Substitutions in a minibinder against a steroid delta-isomerase

The starting design was a 94-residue minibinder that laid its first and third helices across a loop-rich surface of a steroid delta-isomerase from Mycobacteriaceae.

Starting design: HLTPDEEARIAREEALKAIDSFFETIDQYFRLMIDDPDFLERSLREAEELKAEARRIIRELPNDADLIRRTMNELSRAGVRLYNRVIRDYNASQ

Target: MTDTPDLTATITETVSRYLHLIATGTADQILELFAEDASVEDPVGTAPRVGSTEIREFFASLGALERTTTLQSLRVCGQEAAFQFRIAFDAGDGPLHLEPIDIMTFDVDGKITSVRSFFSASDIKAAE

Structure prediction before any mutation:
Amino acid sequence: MTDTPDLTATITETVSRYLHLIATGTADQILELFAEDASVEDPVGTAPRVGSTEIREFFASLGALERTTTLQSLRVCGQEAAFQFRIAFDAGDGPLHLEPIDIMTFDVDGKITSVRSFFSASDIKAAE
Amino acid sequence: HLTPDEEARIAREEALKAIDSFFETIDQYFRLMIDDPDFLERSLREAEELKAEARRIIRELPNDADLIRRTMNELSRAGVRLYNRVIRDYNASQ
């Protein structure tokens, strides 16, 4: 039954859609996955962006840079997910990639309530 | 319903906000990732110079929403290139 309220399946779908929209979507489309007062700490250690206005501005600021994303691993436990993905892009100075590990939390409707993305300078690699 | 001038005004306001948000993110990234104070200071100065130039370019464009958006896309790419070069140079210095 496609209407069965399976929170794990909803969260899995949301993570997949998030990665797809990071690659090809608009900031408004990405924002639709988020609860109204959610937070994004990306990377961990920066000031979190809180609420729809700040989150929209963050994703809009990434610009029209062509990106590809690939989900590498995903674990869902209750209302939380941990996953690693690859993101690749080229701003005109050669291809680069990184493989962040993200921790997300969700509300009971499967909307994202927080994102914490783990990477550092040494994680950004020239693609080969 | 929107006139071309209204569309251009909105596009310009959106571009300026996107520039400010992008460079605030860059400021936070550099402060988190760069431990060398002199390297950090130089990197933050380069970012501020590019931010100021990007804002000037957007402010001075004619009232043409498509041109403003296309120019913003190129400025975004320049910002990412600055970030990439700084991080590459920092990593090589470690």

On helix 1, binder Tyr29 and Met33 met target Phe119, while on helix 3, binder Arg77, Val80 and Arg81 gathered around target Ala91. All structures were modeled, so every effect on binding is a prediction, not a measurement. Each round altered the template, meaning the best design so far.

In round 1, Tyr29Lys was predicted to weaken binding. The tyrosine had hydrogen-bonded to the backbone of target Asp42 and rested against target Pro43, Thr46 and Phe119. The variant could not be placed reliably, so it is only an inference that lysine's flexible chain replaced the flat ring poorly.

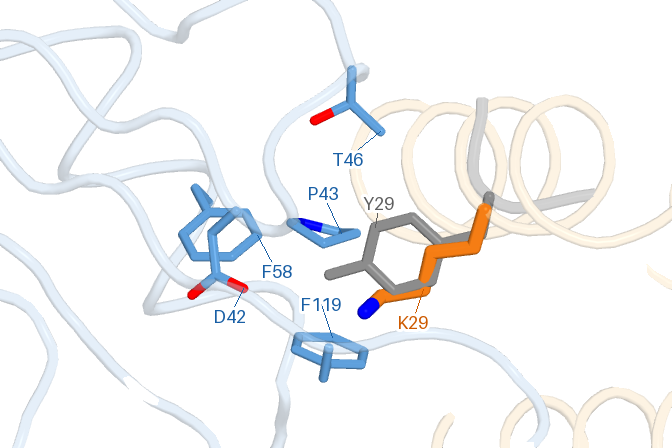
Tyr29Lys overlaid on the earlier pose, with the old side chain gray, the new one orange, and target Asp42, Pro43 and Phe119 blue. In every panel, a dashed line is a polar contact in that particular model; only those that persist from model to model count as bonds in the text.

Round 2, Ala18Ile + Met33Trp, was far superior by the score and became the template. On helix 1, alanine had only grazed target Ser61, whereas isoleucine lay against target Ala60 and Ser61. Tryptophan kept methionine's contacts with target Phe119, Ser120 and Ala121 and added Pro43. Both probably buried more nonpolar surface, but neither can be credited alone.

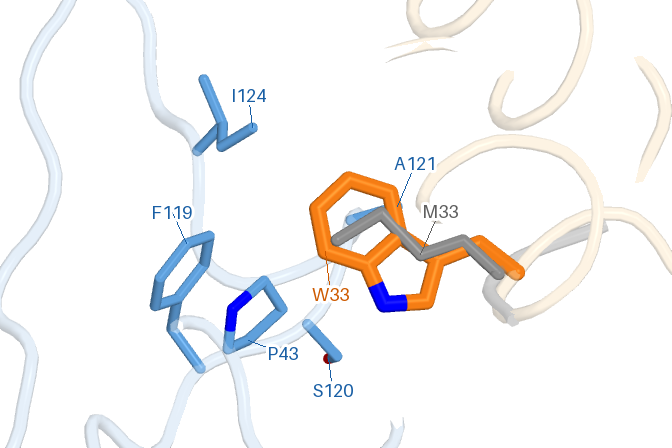
Met33Trp with target Pro43, Phe119 and Ala121.

Trp33Asn + Arg81Phe, in round 3, was predicted to weaken binding greatly, and gave no dependable pose. It removed both the broad indole on target Phe119 and arginine's hydrogen bond to the backbone of target Ala91. Either loss could have been responsible.

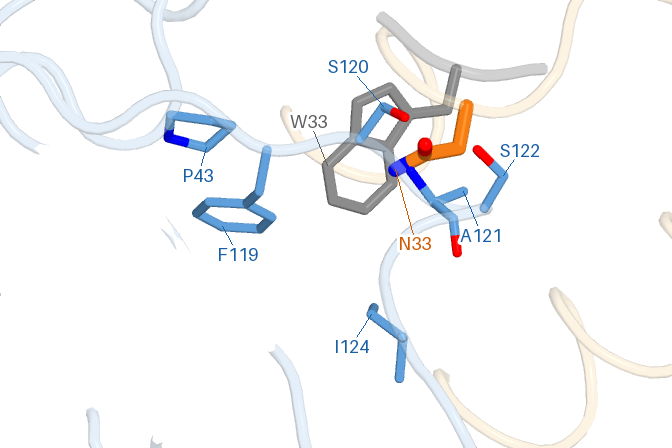
Trp33Asn overlaid on the earlier pose, near target Pro43 and Phe119.

Round 4 tried Tyr29Trp + Asn91Leu, which scored about level, leaving the template unchanged. Hydrogen bonds to the backbones of target Asp42 and Ala121 disappeared, with the new residues simply touching target Pro43 and Ala121. A new bond from binder Ser21 to target Arg49 may have compensated.

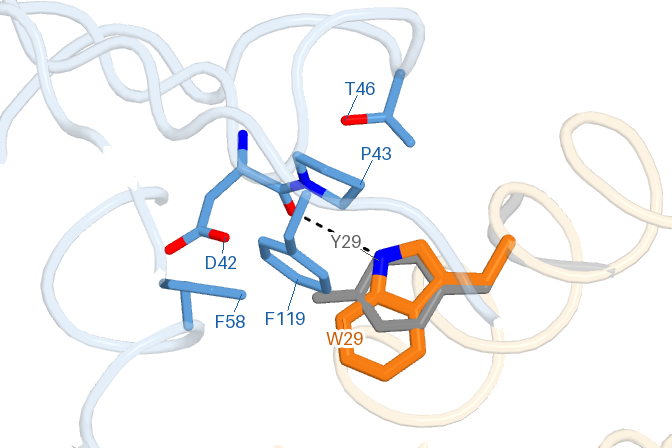
Tyr29Trp with target Asp42, Pro43 and Thr46.

In round 5, Ile87His + Asn91Ile made little difference to predicted binding and was not kept. Near the end of helix 3, histidine gained a hydrogen bond to the backbone of target Ala121 as binder position 91 lost its own, plausibly an even trade.

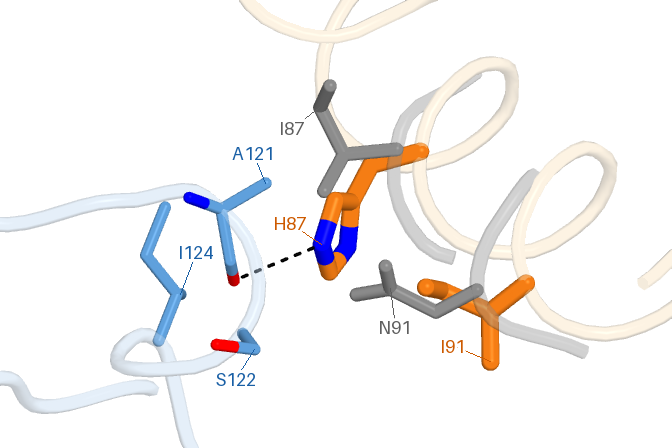
Ile87His + Asn91Ile with target Ala121 and Ile124.

Gln28Leu + Arg81His was far inferior by the score in round 6. Glutamine and arginine had bonded to the target backbone at Ala47 and Ala91, respectively. Leucine's side chain cannot hydrogen-bond and histidine has less reach, so both anchors may have gone, though the pose was too uncertain to tell.

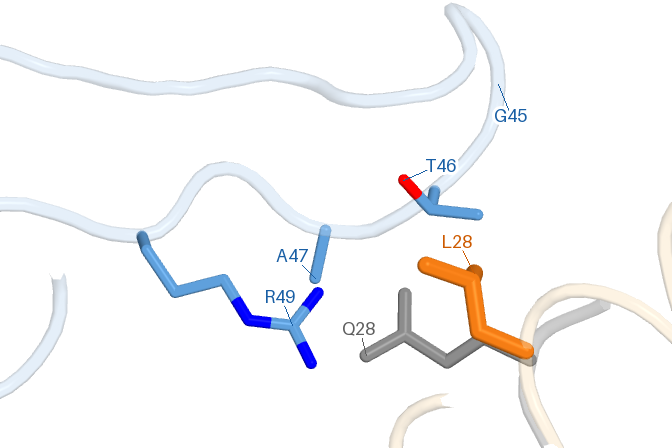
Gln28Leu overlaid on the earlier pose, near target Thr46 and Ala47.

Round 7 introduced Ser21Trp, which was predicted to weaken binding sharply. The small helix 1 serine had sat against target Glu57. No trustworthy pose emerged, but a bulky indole probably did not fit this polar spot.

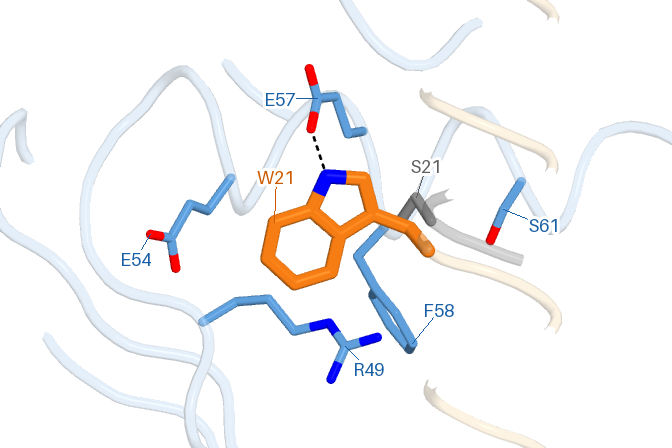
Ser21Trp with target Arg49, Glu57 and Phe58.

With Leu32Tyr + Arg77Met, round 8 was much inferior by the score. Leucine had lain on target Gly45, where a larger ring might crowd the backbone. Arginine had touched target Leu65 and donated a hydrogen bond to the Ala91 backbone, which methionine's side chain cannot do. The variant's placement was unresolved, as was each substitution's share of the loss.

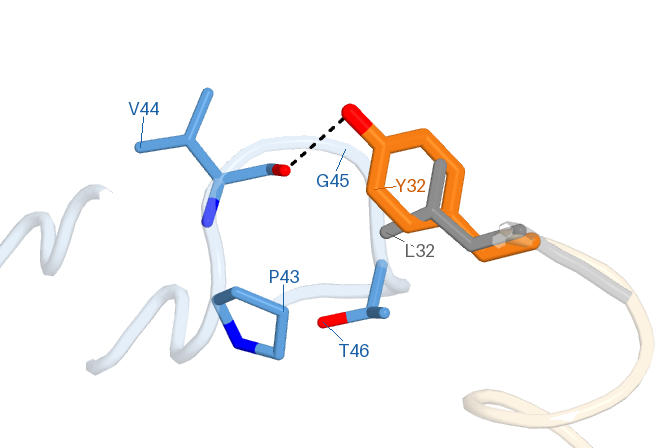
Leu32Tyr with target Pro43, Gly45 and Thr46.

In round 9, Val80Trp was predicted to strengthen binding and was carried forward. On helix 3, valine had touched target Leu65 and Ala91. Tryptophan instead covered target Leu62 and Leu65 and hydrogen-bonded to the Leu62 backbone. An indole offers both a wide nonpolar face and an NH donor, which likely suited leucines beside exposed backbone.

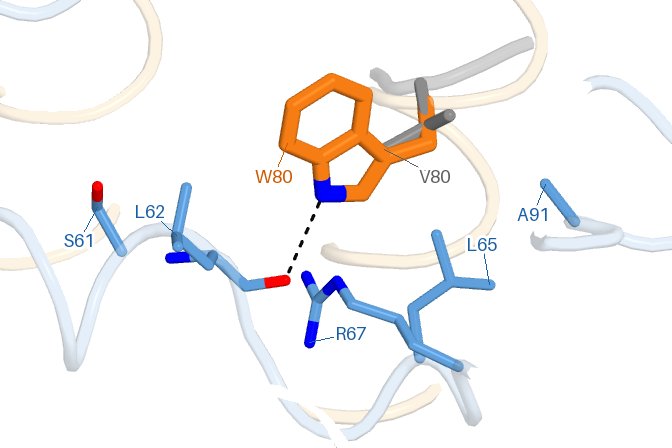
Val80Trp with target Leu62, Leu65 and Ala91.

Round 10, Ile18Val + Arg77Gln, was inferior by the score. Valine still reached target Ala60, but glutamine gave up arginine's contact with target Leu65 and its bond to the Ala91 backbone. That points toward the shorter side chain at binder position 77, without isolating it.

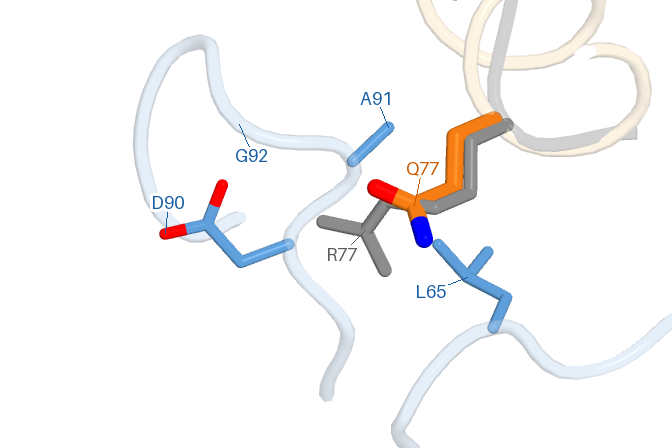
Arg77Gln with target Leu65 and Ala91.

Leu32Phe, in round 11, was predicted to weaken binding. The ring kept leucine's contact with target Gly45 and added Thr46, while binder Arg77 lost its packing against target Ala91. These contacts do not clearly explain the result, though both aromatics tried here appeared in poorer designs.

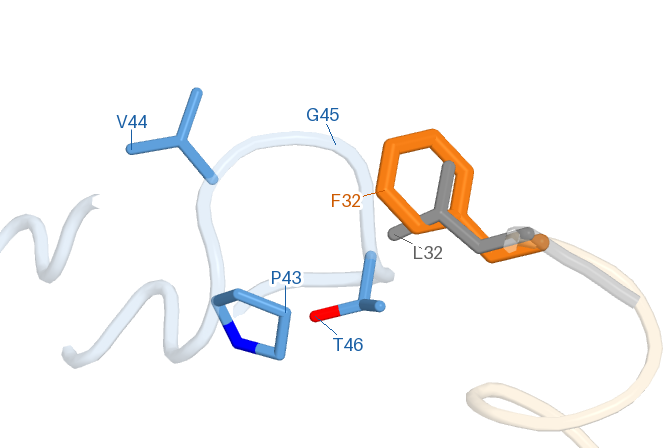
Leu32Phe with target Gly45 and Thr46.

Round 12 brought Tyr29Arg, which was far superior by the score and entered the template. Arginine let go of target Thr46 but retained the Pro43 contact and the Asp42 backbone bond, and it added a salt bridge to that aspartate. Since lysine had fared poorly here, albeit in an earlier template, charge alone seems insufficient. The longer reach and flat, multi-donor guanidinium probably let arginine make both polar interactions at once.

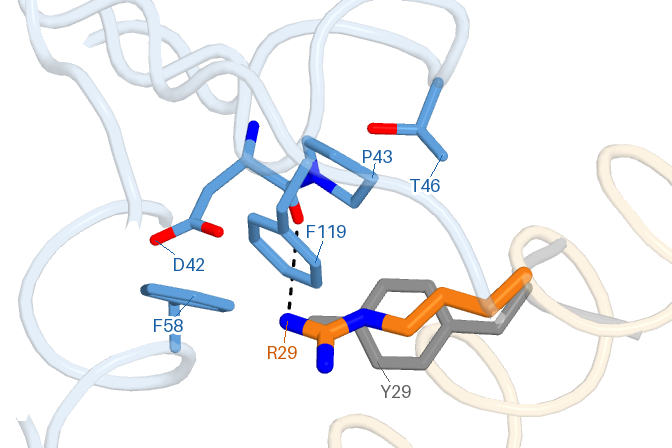
Tyr29Arg with target Asp42, Pro43 and Phe119.

In round 13, Trp33Gly + Arg81Asn was predicted to weaken binding severely. Glycine left almost bare the target patch formed by Pro43, Phe119, Ser120, Ala121 and Ile124. Asparagine lost the bond to target Ala91 and the contact with Asp93. Both helices thus gave up contacts, and either may account for the drop.

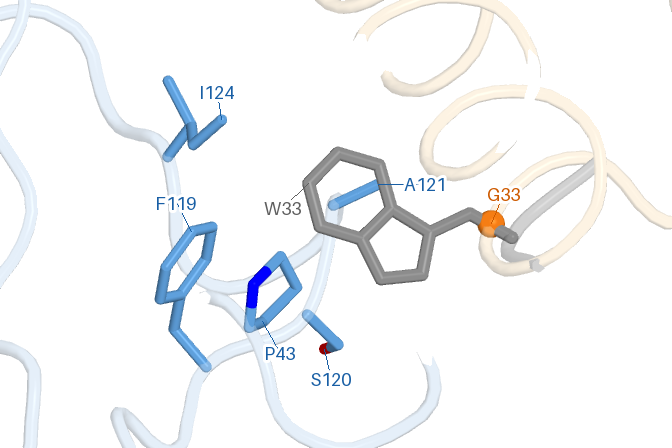
Trp33Gly with target Pro43, Phe119 and Ile124.

Tyr90Phe left the score essentially unchanged in round 14 and was not adopted. Without the hydroxyl, this helix 3 ring went from skimming target Ala121 to resting on it, while binder Arg88 left target Leu96. The hydroxyl appeared dispensable.

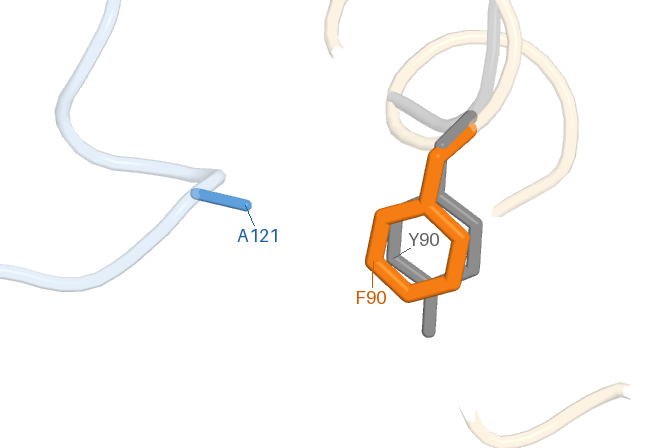
Tyr90Phe with target Ala121.

Round 15 tested Asn84Gln, which roughly tied with the template and was set aside. Asparagine had touched target Phe89 and Leu96. The longer amide kept the latter and bonded to the backbones of target Ala91 and Gly94, but binder Arg81 lost contact with target Asp93. The new bonds may only have repaid lost packing and displaced water.

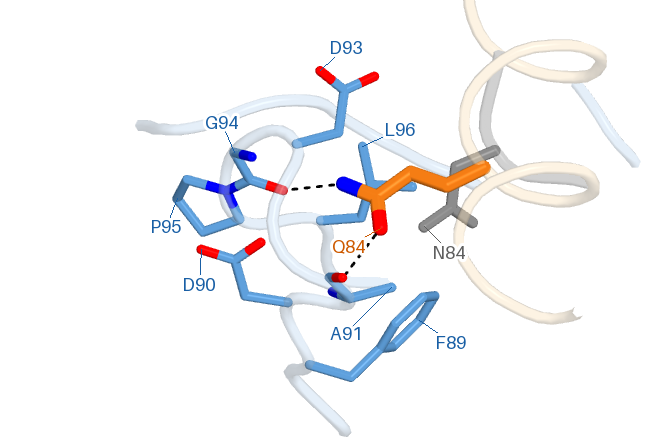
Asn84Gln with target Ala91, Gly94 and Leu96.

Arg29Tyr + Asn84Phe, in round 16, was far inferior by the score. Phenylalanine extended its position's contacts to target Ala91 and Ile124, but tyrosine forfeited the salt bridge with target Asp42. Round 12 suggests that this reversal was costly. Binder Arg88 also lost a salt bridge to target Asp93, so phenylalanine may have contributed too.

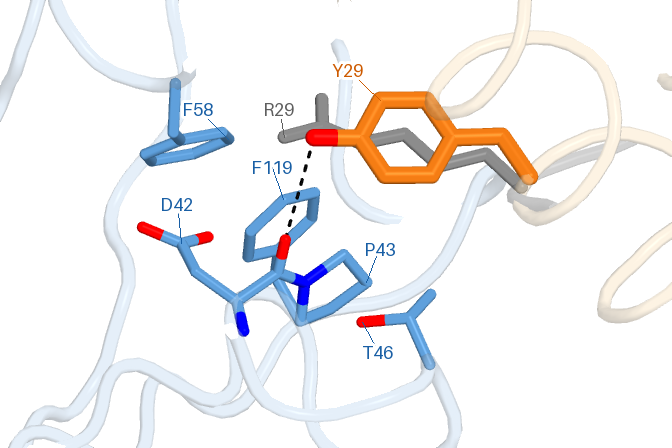
Arg29Tyr with target Asp42, Pro43 and Thr46.

In round 17, Phe22Leu + Ser76Leu was predicted to strengthen binding, and both substitutions were kept. Binder position 22 only brushed target Ser61 before and after. On helix 3, Leu76 settled against that same residue, which serine had scarcely reached, and the hydrogen bond from binder Trp80 moved from the backbone of target Leu62 to that of Ser61. Closer packing by Leu76 is a plausible cause, but it was not tested alone.

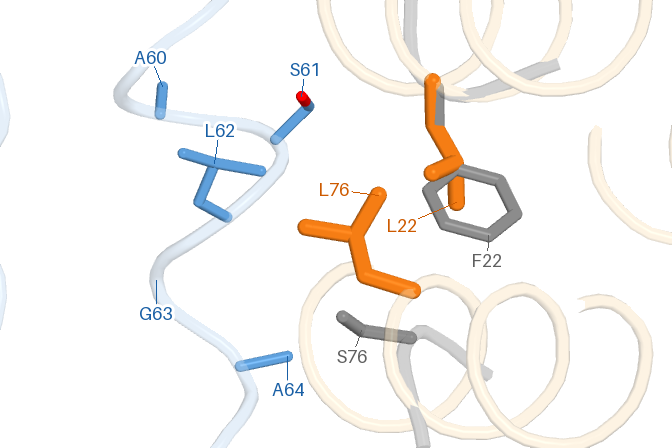
Phe22Leu + Ser76Leu with target Ser61 and Leu62.

Round 18, Trp80Phe + Arg88Tyr, was predicted to weaken binding greatly and yielded no reliable pose. Phenylalanine lacks the NH that tryptophan offered the backbone of target Ser61. Tyrosine lacks the charge of arginine, which had formed a salt bridge with target Asp93 and bonded to the Asp93 and Gly94 backbones. Both losses may have mattered.

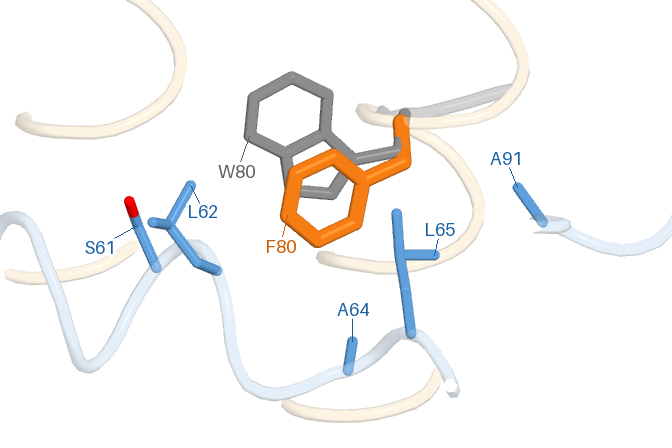
Trp80Phe overlaid on the earlier pose, near target Ser61, Leu62 and Leu65.

The best design was the round 17 template, carrying Ala18Ile + Phe22Leu + Tyr29Arg + Met33Trp + Ser76Leu + Val80Trp. It was far superior to the start by the score, and its interface was modeled with confidence.

Final design: HLTPDEEARIAREEALKIIDSLFETIDQRFRLWIDDPDFLERSLREAEELKAEARRIIRELPNDADLIRRTMNELLRAGWRLYNRVIRDYNASQ

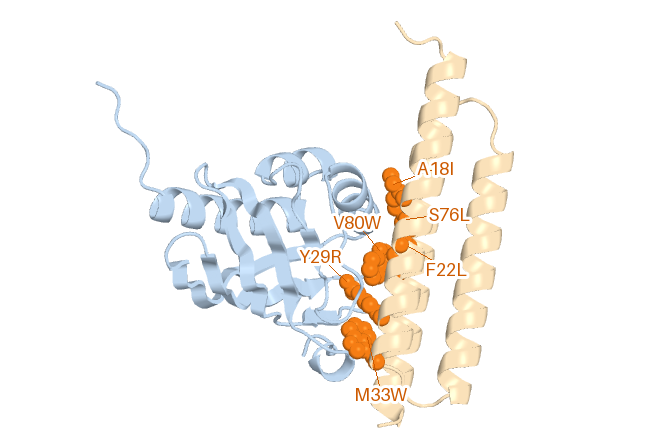
The final complex, with the target pale blue, the binder pale orange and the side chains that differ from the start as orange spheres.

On helix 1, the predictions favored arginine at binder position 29, engaging both the charge and the backbone of target Asp42. They also favored, as a pair, tryptophan at 33 over target Pro43 and Phe119 and isoleucine at 18 against target Ala60. On helix 3, they favored tryptophan at 80, covering target Leu62 and Leu65 while bonding to nearby backbone, and leucine at 76 when paired with leucine at 22. Paired substitutions also argued for keeping binder Gln28, Arg77, Arg81 and Arg88, all hydrogen-bonded to the backbone of target loops.

Binder positions 84, 87, 90 and 91 tolerated some changes without gain. The predictions disfavored lysine at 29, a bulky ring at 21, aromatics at 32 and, less certainly, small residues at 33. Overall, they favored broad packing on the target's two nonpolar patches, flanked by long polar side chains that reach its loop backbones and aspartates.